The target was a head-tail adaptor protein, or possibly one domain of it, and the binder was a nanobody of 121 residues.

Target sequence: MTNTLNGWEVPLTLKRIKQSIIDGDSVKTEEIINFQGVFQPLRDDQLQFKPEGQRSWSWYWIHAKAGTLNLQTQDKIEFQGTRYKVMSVKDYSLYGYIEYQVILDYE

Starting nanobody: DVQLQESGGGSVQAGGSLTLSCTASGLTYGLYVTGWYRQAPGKERELIATISNIGDINYKDSVQGRFIITRDNTGDNTKSTVTLQMNRLKPEDTAVYYCNTLNLGYAEETWGQGTRVTVSS

This is the structural model for those sequences.
């Protein structure tokens, strides 16, 4: 891990629902992991590449250091009390980062 | 539009040092990574060092400990100068060196024109 003098990273929280079997019963638990990432809105010129029905959604990138956390599509991210859903993952690990695209979670 | 200006290449004897400079202008808001690539004659271009605008640094093993990448610390996000200090140079470091800036969010790349480094034995 590199040392960070973080001018742009913010604290983020992963909340992931896990299902497990305990004594034969299906049990849901919530995994909570805090991490750091760079949180930025998409520009209008990036939104034009989204499917037409999705362009009005509130889209954001999260860039997180590679090797710290492996977010998956449909994971929920919380930032400052607002919830977001992970929609896609792009691997920039050659540069030390993973890019996640997320939307404001309307649920 | 992002524009890159490279400088600092040249010839040096083995064991010597050179400093490459890459000045980017026209940078916009976002997470970006500036990298140095090199291409020796007959070889594939290879990434050797990167530095992000938030300070993360990565080196290829072949240059780790000999090359030092730094970025200016000014608050002006429209301009940036990245420096590659190359120490204890070897003949196998002979290559054309390219500066590259990648805006991660937009997958937008800009390449420099390249600067030749020659290391004689």
């Amino acid at each position: 891990m590199t040392n960070t003098l973080n001018g742009w990273e913010v604290p983020l929280t992963l909340k992931r629902i896990k299902q497990s079997i305990i004594d034969g019963d299906s049990v849901k638990t919530e995994e909570i992991i805090n991490f750091q990432g760079v949180f930025q809105p998409l520009r209008d010129d990036q939104l034009q590449f989204k499917p037409e029905g999705q362009r009005s959604w509130s889209w954001y990138w999260i860039h997180a250091k590679a090797g710290t956390l492996n977010l998956q599509t449909q994971d929920k991210i919380e930032f400052q009390g607002t919830r977001y859903k992970v929609m896609s993952v792009k691997d920039y690990s050659l540069y030390g980062y993973i890019e996640y695209q997320v939307i404001l979670d309307y649920e | 539009d992002v524009q890159l200006q490279e400088s600092g290449g040249g010839s040096v004897q083995a064991g010597g040092s050179l400093t490459l400079s890459c000045t980017a202008s026209g940078l916009t808001y976002g997470l970006y990574v500036t990298g140095w690539y090199r291409q020796a004659p007959g070889k594939e271009r290879e990434l050797i060092a990167t530095i992000s605008n938030i300070g993360d640094i990565n080196y290829k093993d072949s240059v780790q400990g000999r090359f030092i990448i730094t970025r200016d610390n000014t608050g002006d996000n429209t301009k940036s100068t990245v420096t590659l200090q190359m120490n204890r140079l070897k003949p196998e470091d002979t290559a054309v060196y390219y500066c590259n800036t990648l805006n991660l969010g937009y997958a937008e790349e800009t390449w420099g024109q390249g600067t030749r480094v020659t290391v004689s034995s």

The site spanned strands carrying target Q40, R43, W61, H63 and Y97, a loop around W8, and helical residues including Q46, L94 and Y95. It offered aromatic surfaces mixed with polar groups. Numbering ran sequentially along each chain, rather than by an antibody scheme.

Every structure and verdict on binding here came from computed predictions of the interface, not from measurement. At each step, a script made replacements in the working design, the best nanobody so far, and the variant was compared with it.

## Step 1: Y29N, L31T, N53Q

We began in the nanobody's CDR1, where Y29 lay against target W8 and Q40, and L31 against H63 and Y97. In CDR2, N53 only grazed target W8.

Together, the replacements were predicted to stabilize the complex, and all were carried forward. N29 and T31 kept the packing and added hydrogen bonds to target Q40 and H63, respectively, while Q53 made only glancing contacts. The pose shifted, drawing framework Y37 and L47 away from target Y95. Small polar side chains plausibly suited these polar partners, though no replacement could be credited alone.

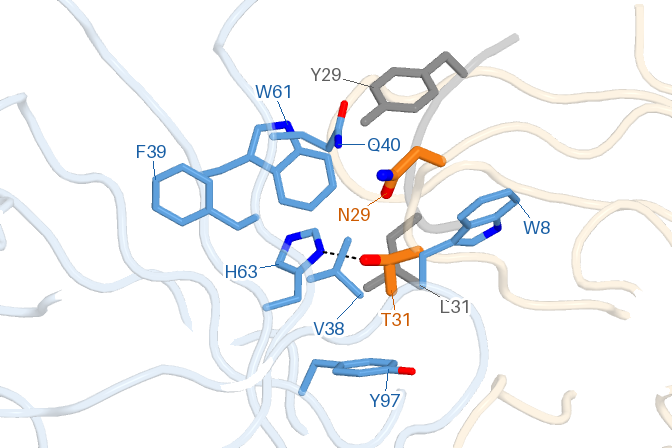
L31T and Y29N near target W8, Q40, H63 and Y97, with old side chains gray, new ones orange and target residues blue. Here and below, any dashes link polar atoms that lie close in one sampled model; the discussion ignores those that don't recur across predictions.

## Step 2: T31Y, D56E, G105L

Binder T31 now hydrogen-bonded to target H63, and D56 rested on target Y95 and G96. In CDR3, the backbone of G105 bonded to target Q46.

The trio was predicted to be strongly deleterious, and no reliable pose emerged. Every replacement added bulk, so crowding was a possible cause.

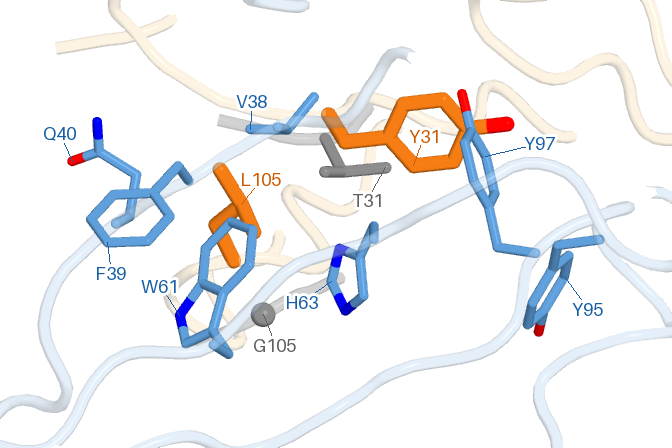
T31Y and G105L overlaid on the earlier pose, near target Q40, W61 and H63.

## Step 3: L27D, N29D, L104G

Binder L27 brushed target W8, while N29 touched W8 and bonded to Q40. In CDR3, L104 nestled against target H63, Y92, Y95 and Y97.

The prediction was a sharply destabilized complex, with no dependable structure. Glycine would have stripped a hydrophobic side chain from an aromatic patch, and the aspartates added charge near target W8. Either could have mattered.

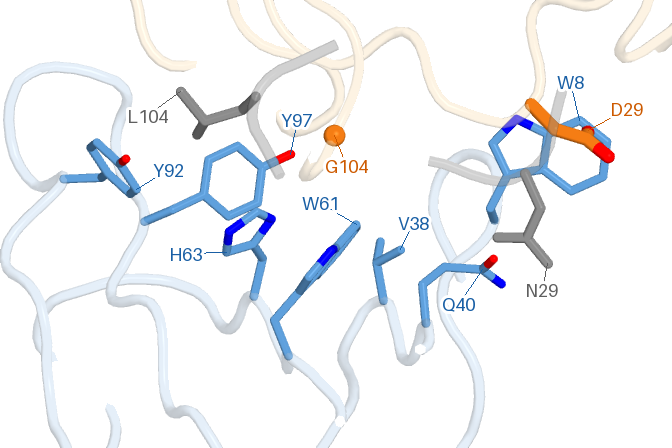
L104G and N29D overlaid on the earlier pose, near target W8, Q40, H63 and Y92.

## Step 4: T31E

Here only binder T31 changed, the residue that bonded to target H63 and packed against H63 and Y97.

Glutamate was predicted to be highly deleterious, leaving the binding pose uncertain. A longer, charged side chain probably fitted poorly beside these rings, where it would have had to shed water.

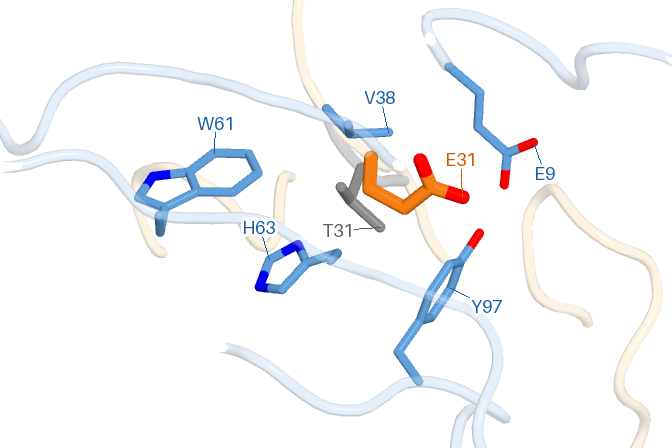
T31E overlaid on the earlier pose, near target W61, H63 and Y97.

## Step 5: T31P, S52T, D56E

Binder T31, the partner of target H63, changed along with two CDR2 residues: S52, against target Y97, and D56, against Y95 and G96.

These replacements were predicted to destabilize the complex severely, and the nanobody could not be placed confidently. Proline lacks threonine's hydroxyl and restricts the backbone, which may have contributed.

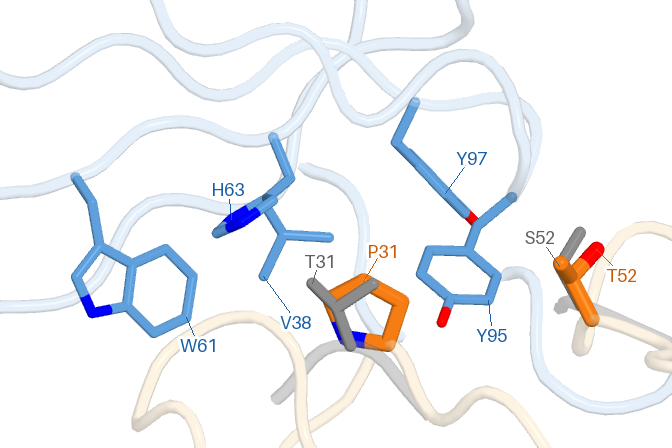
T31P and S52T near target H63, Y95 and Y97.

## Step 6: D56H

Binder D56 held a negative charge against target Y95 and G96, without a hydrogen bond to either.

Histidine was predicted to be beneficial and entered the working design. It preserved the packing and added a hydrogen bond to the backbone of target L94. A largely uncharged ring likely suited this surface better than a carboxylate did.

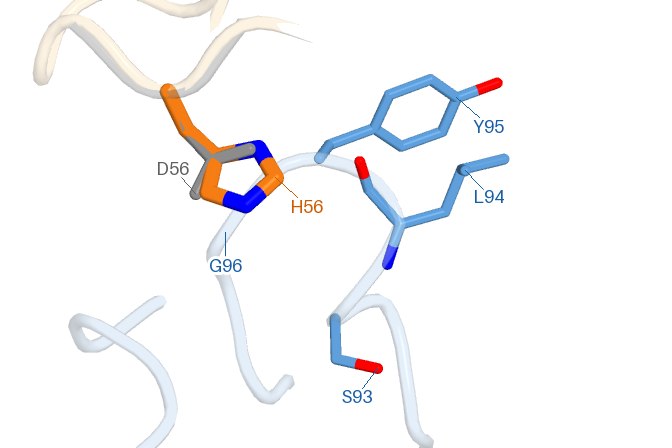
D56H beside target L94, Y95 and G96.

## Step 7: I54L, H56Y, A107Y

In CDR2, I54 touched target K65, G96 and Y97, and H56 had its new bond to L94. In CDR3, A107 had no consistent partner.

The combination was predicted to be neutral and was not adopted. L54 additionally reached target L5, Y56 kept the packing but lost the bond, and Y107 skimmed target Y92. Elsewhere, binder G30 bonded to target N6, S52 met Y95, and N58 met L94. Gains and losses may have cancelled.

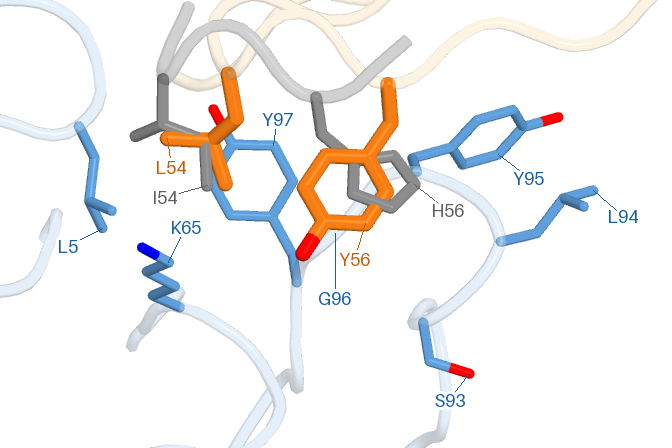
I54L and H56Y near target L5, K65, Y95, G96 and Y97.

## Step 8: Y106S

In CDR3, Y106 lay against target R43, Q46 and W61 and hydrogen-bonded to the backbone of P41.

A large destabilization was predicted. Serine retained only the contact with target R43, and nearby binder L104 lost H63. Both residues carry a hydroxyl, so what mattered was probably tyrosine's ring, providing broad packing and the reach to bond with the target backbone.

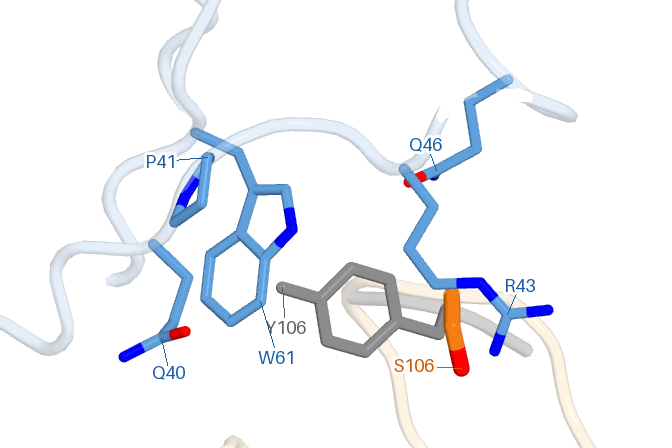
Y106S near target P41, R43, Q46 and W61.

## Step 9: T50F, S52W, Y106Q

In CDR2, T50 scarcely met target Y95, while S52 bonded to its backbone. Binder Y106 spanned target P41, R43, Q46 and W61.

This set was predicted to be very deleterious and yielded no trustworthy pose. The new rings may have crowded target Y95, although removing the ring at binder position 106 might have been enough.

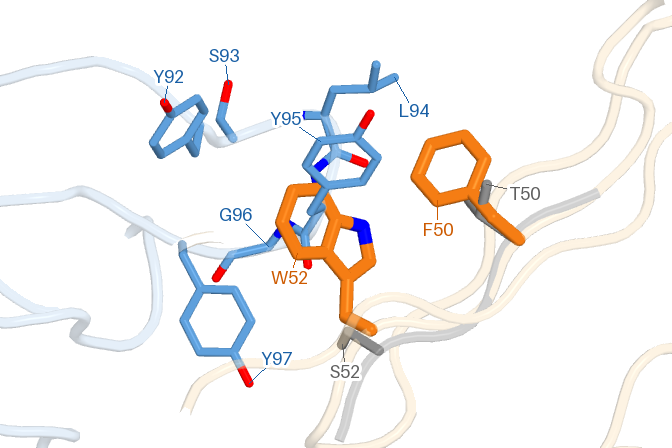
S52W and T50F overlaid on the earlier pose, near target L94, Y95 and Y97.

## Step 10: I54M, G105D, Y106W

Binder I54 rested on target K65, G96 and Y97. The G105 backbone bonded to target Q46 and W61, next to Y106 and its bond to P41.

The complex was predicted to be greatly destabilized, with its arrangement unresolved. Aspartate added a side chain where there had been none, and tryptophan lacked tyrosine's hydroxyl. Either might have unsettled CDR3, and methionine's role was unknown.

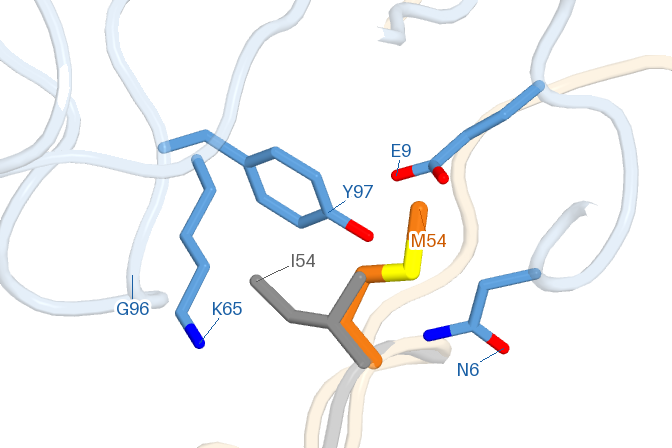
I54M overlaid on the earlier pose, near target K65, G96 and Y97.

## Step 11: A107Y

Binder A107, with no lasting target contact, was now replaced on its own.

Tyrosine was predicted to be neutral, so alanine stayed. The ring again just skimmed target Y92, suggesting that this position lay at the rim, where extra surface earned little.

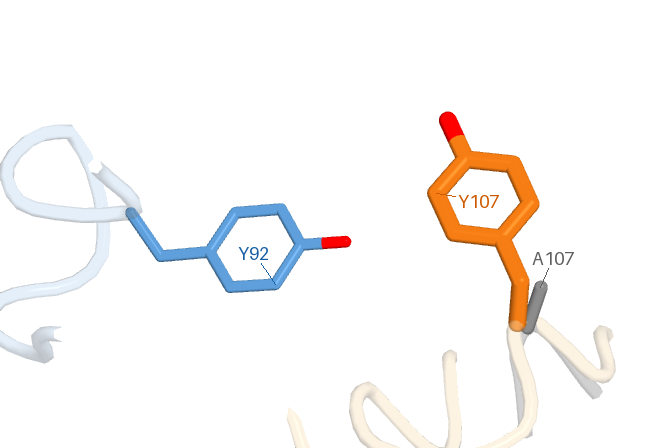
A107Y beside target Y92.

## Step 12: I54L, G55D, H56Y

These were consecutive CDR2 residues. I54 touched target K65, G96 and Y97, G55 had no regular partner, and H56 packed on Y95 and G96 while bonding to L94.

The set was predicted to stabilize the complex and became the working design. L54 and Y56 preserved the packing, without the bond to target L94, and D55 found no steady contact. As in step 7, binder G30, S52 and N58 gained contacts with target N6, Y95 and L94, respectively. The contacts did not explain the different outcome. D55 may have influenced loop shape or charge, but it was never tested alone.

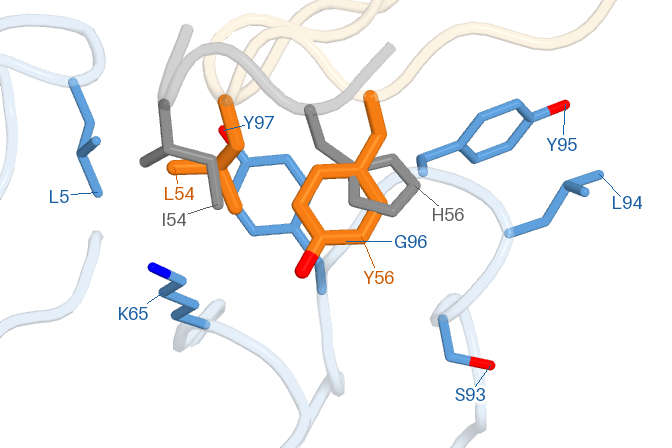
I54L and H56Y near target K65, L94, Y95, G96 and Y97.

## Step 13: L27F, V33E, Y106D

In CDR1, L27 lightly touched target W8 and V33 leaned on Y95. Binder Y106 still covered target R43, Q46 and W61.

The replacements were predicted to be severely deleterious, and no convincing pose formed. Aspartate might have paired with target R43, but it could hardly have supplied a ring's packing. Placing glutamate against target Y95 was another possible cost.

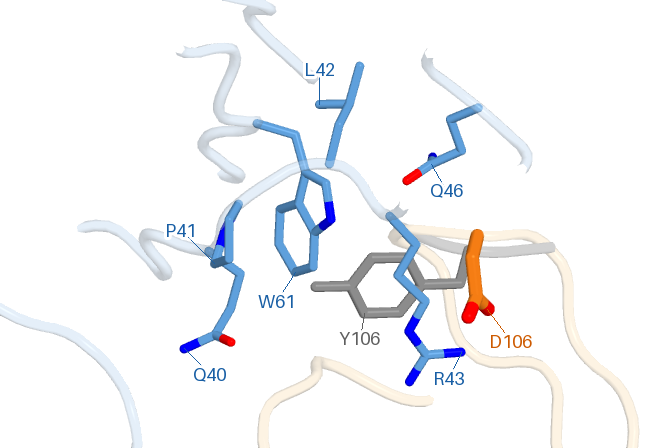
Y106D overlaid on the earlier pose, near target P41, R43, Q46 and W61.

## Step 14: G30P, T31F, G105P

The backbones of binder G30 and G105 bonded to target N6 and Q46, respectively, and T31 bonded to H63.

Prediction pointed to a heavily destabilized complex. Yet there was new packing: P30 on target T4, L5 and W8, F31 on L5 and V38, and P105 on W61 and H63. Meanwhile, CDR1 lost its hydrogen bonds to target N6, W8, Q40 and H63. Added bulk and stiffness seemed to have disrupted its polar fit.

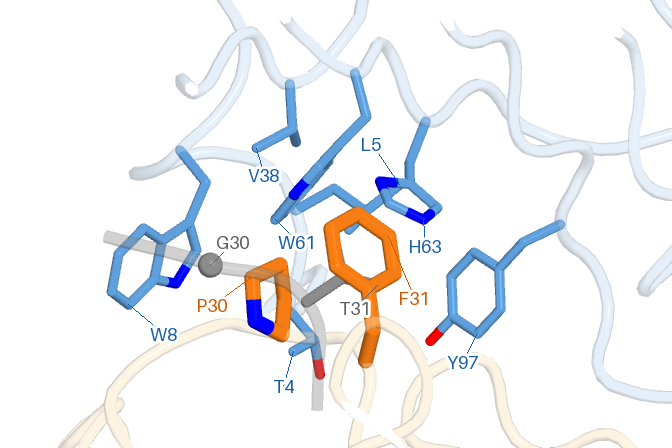
T31F and G30P near target T4, L5, W8, V38 and H63.

## Step 15: N58K, L104F, G105L

In CDR2, N58 touched target L94 and bonded to its backbone. Binder L104 sat against target H63, Y92 and Y95, and G105 bonded to Q46.

These changes were predicted to be markedly deleterious, with no credible placement of the nanobody. Enlarging adjacent CDR3 residues may have overfilled the space, though lysine could also have broken the bond to target L94.

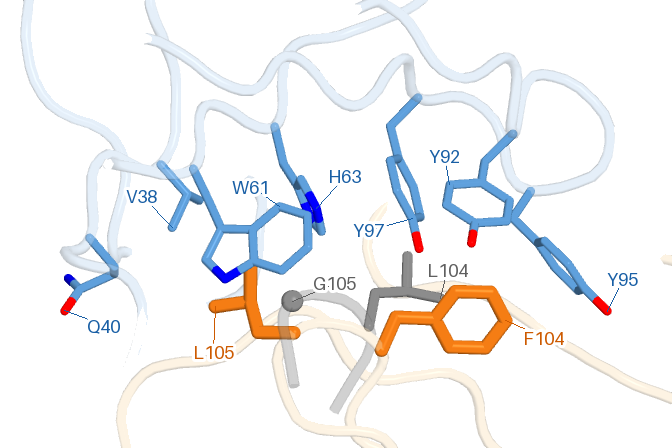
L104F and G105L near target W61, H63, Y92 and Y95.

## Step 16: G30E, N58S, Y106F

Each old residue made a hydrogen bond: binder G30 to target N6, N58 to L94, and Y106 to P41.

Replacing them was predicted to destabilize the complex greatly. All those bonds disappeared. E30 lay against target W61, S58 lost steady contact, and F106 kept its packing on R43, Q46 and W61. Binder Q53 and framework N77 also lost bonds to target N6 and G7. Tyrosine's hydroxyl may have mattered, but the cost could not be apportioned.

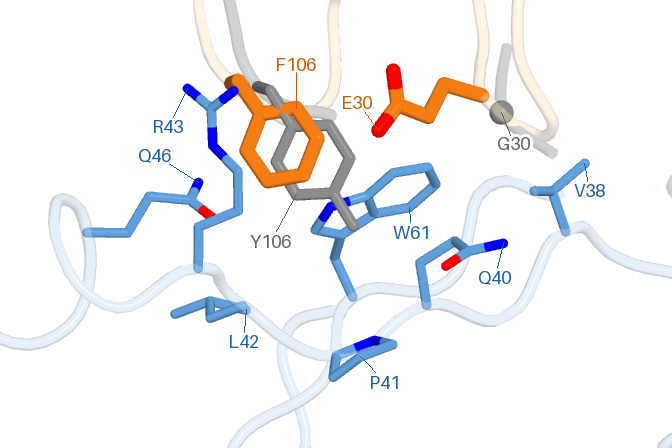
Y106F and G30E near target Q40, P41, R43 and W61.

## Step 17: G105L

Binder G105, whose backbone bonded to target Q46, was now changed alone.

Leucine was predicted to be strongly deleterious. It kept that bond, added one to target W61, and packed on V38, Q40, W61 and H63. However, binder Y106 lost target W61, and G30 and Q53 lost contacts with N6. The side chain probably wedged its neighbours out of place, which could also have contributed in steps 2 and 15.

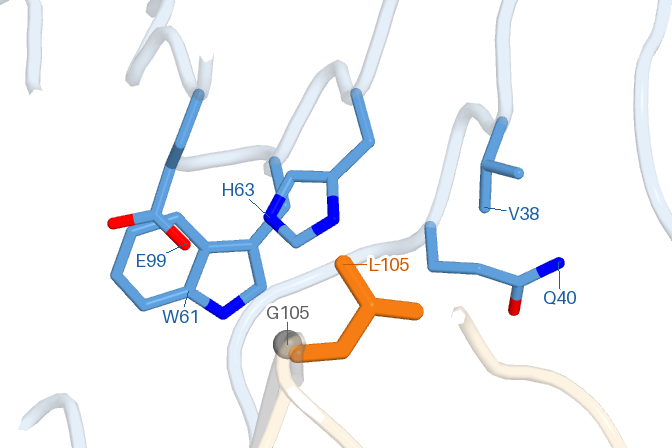
G105L near target V38, Q40, W61 and H63.

## Step 18: N29Y, T31I, Q53N

Binder N29, T31 and Q53 hydrogen-bonded to target Q40, H63 and N6, respectively. The replacements restored two starting residues and put isoleucine at position 31.

A major destabilization was predicted, without a well-defined pose. Isoleucine is branched like threonine but has no hydroxyl, and the result was consistent with this pose relying on those polar contacts.

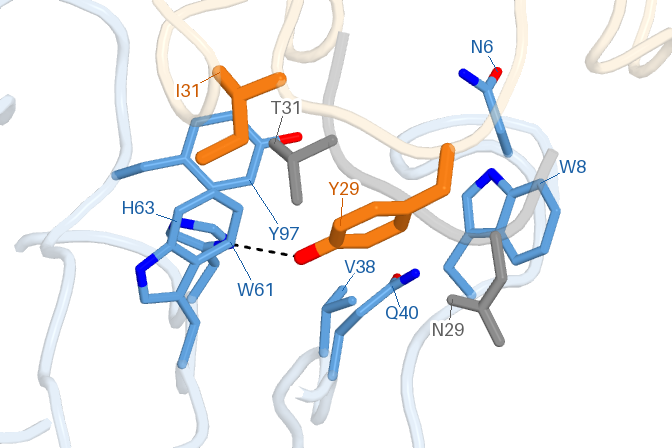
N29Y and T31I near target W8, Q40, H63 and Y97.

## Step 19: L27W, N29A, Y56W

Binder L27 grazed target W8, N29 packed on W8 and bonded to Q40, and Y56 lay on Y95 and G96.

The variant was predicted to be deleterious, though less drastically than in the preceding step. W27 made only light contact, while A29 and W56 kept their packing. Bonds from the binder to target Q40 and N6 vanished, and the larger rings apparently offered little in return.

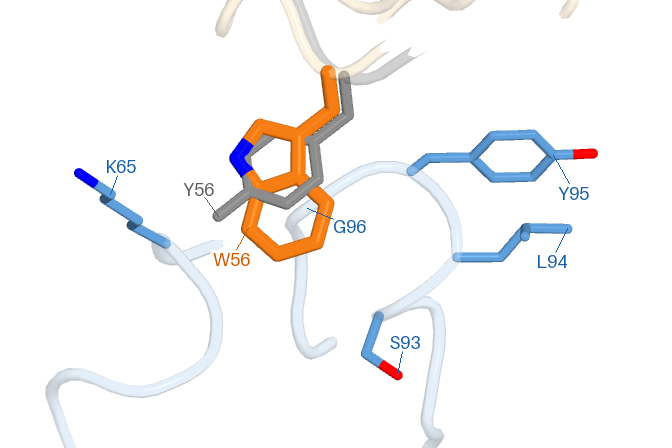
Y56W near target L94, Y95 and G96.

## The resulting design

The best design overall came from step 12 and carried Y29N, L31T, N53Q, I54L, G55D and D56Y. It was predicted to form a much more stable complex than the starting nanobody, with a confidently modelled interface.

Final sequence: DVQLQESGGGSVQAGGSLTLSCTASGLTNGTYVTGWYRQAPGKERELIATISQLDYINYKDSVQGRFIITRDNTGDNTKSTVTLQMNRLKPEDTAVYYCNTLNLGYAEETWGQGTRVTVSS

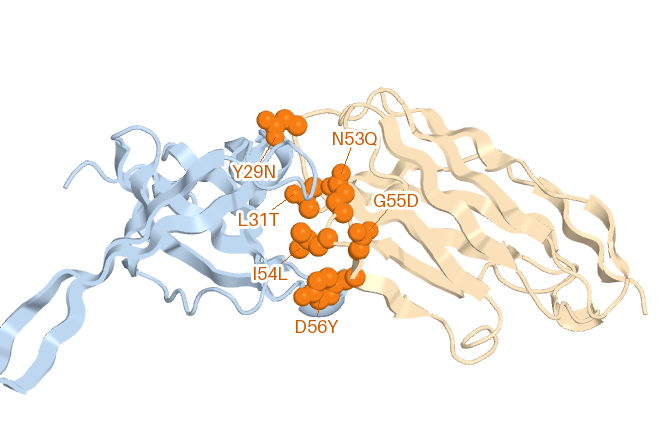
The whole final complex, with the target pale blue, the binder pale orange and side chains differing from the start as orange spheres.

So what did this target want? In CDR1, the predictions favored small, uncharged polar side chains: N29 for target Q40 and T31 for H63. Binder T28, G30 and Q53 bonded to the target's N6–W8 loop, supported by framework N77 and T78.

In CDR2, they favored leucine at 54 against target K65, G96 and Y97, and a ring at 56 against Y95 and G96, in a design that also carried D55. Binder S52 and N58 supplied bonds to the backbone of target Y95 and L94.

In CDR3, they favored keeping L104 among the target's aromatic residues, glycine at 105, and tyrosine at 106 across target P41, R43, Q46 and W61. The untested binder E108 formed a salt bridge with target R43.

The clearest things to avoid, each predicted to be costly alone, were glutamate at binder position 31, leucine at 105 and serine at 106. Other warnings came from combined replacements and were less certain. Overall, the predictions favored preserving the hydrogen bonds and close fit of the loops over adding bulk for extra contact.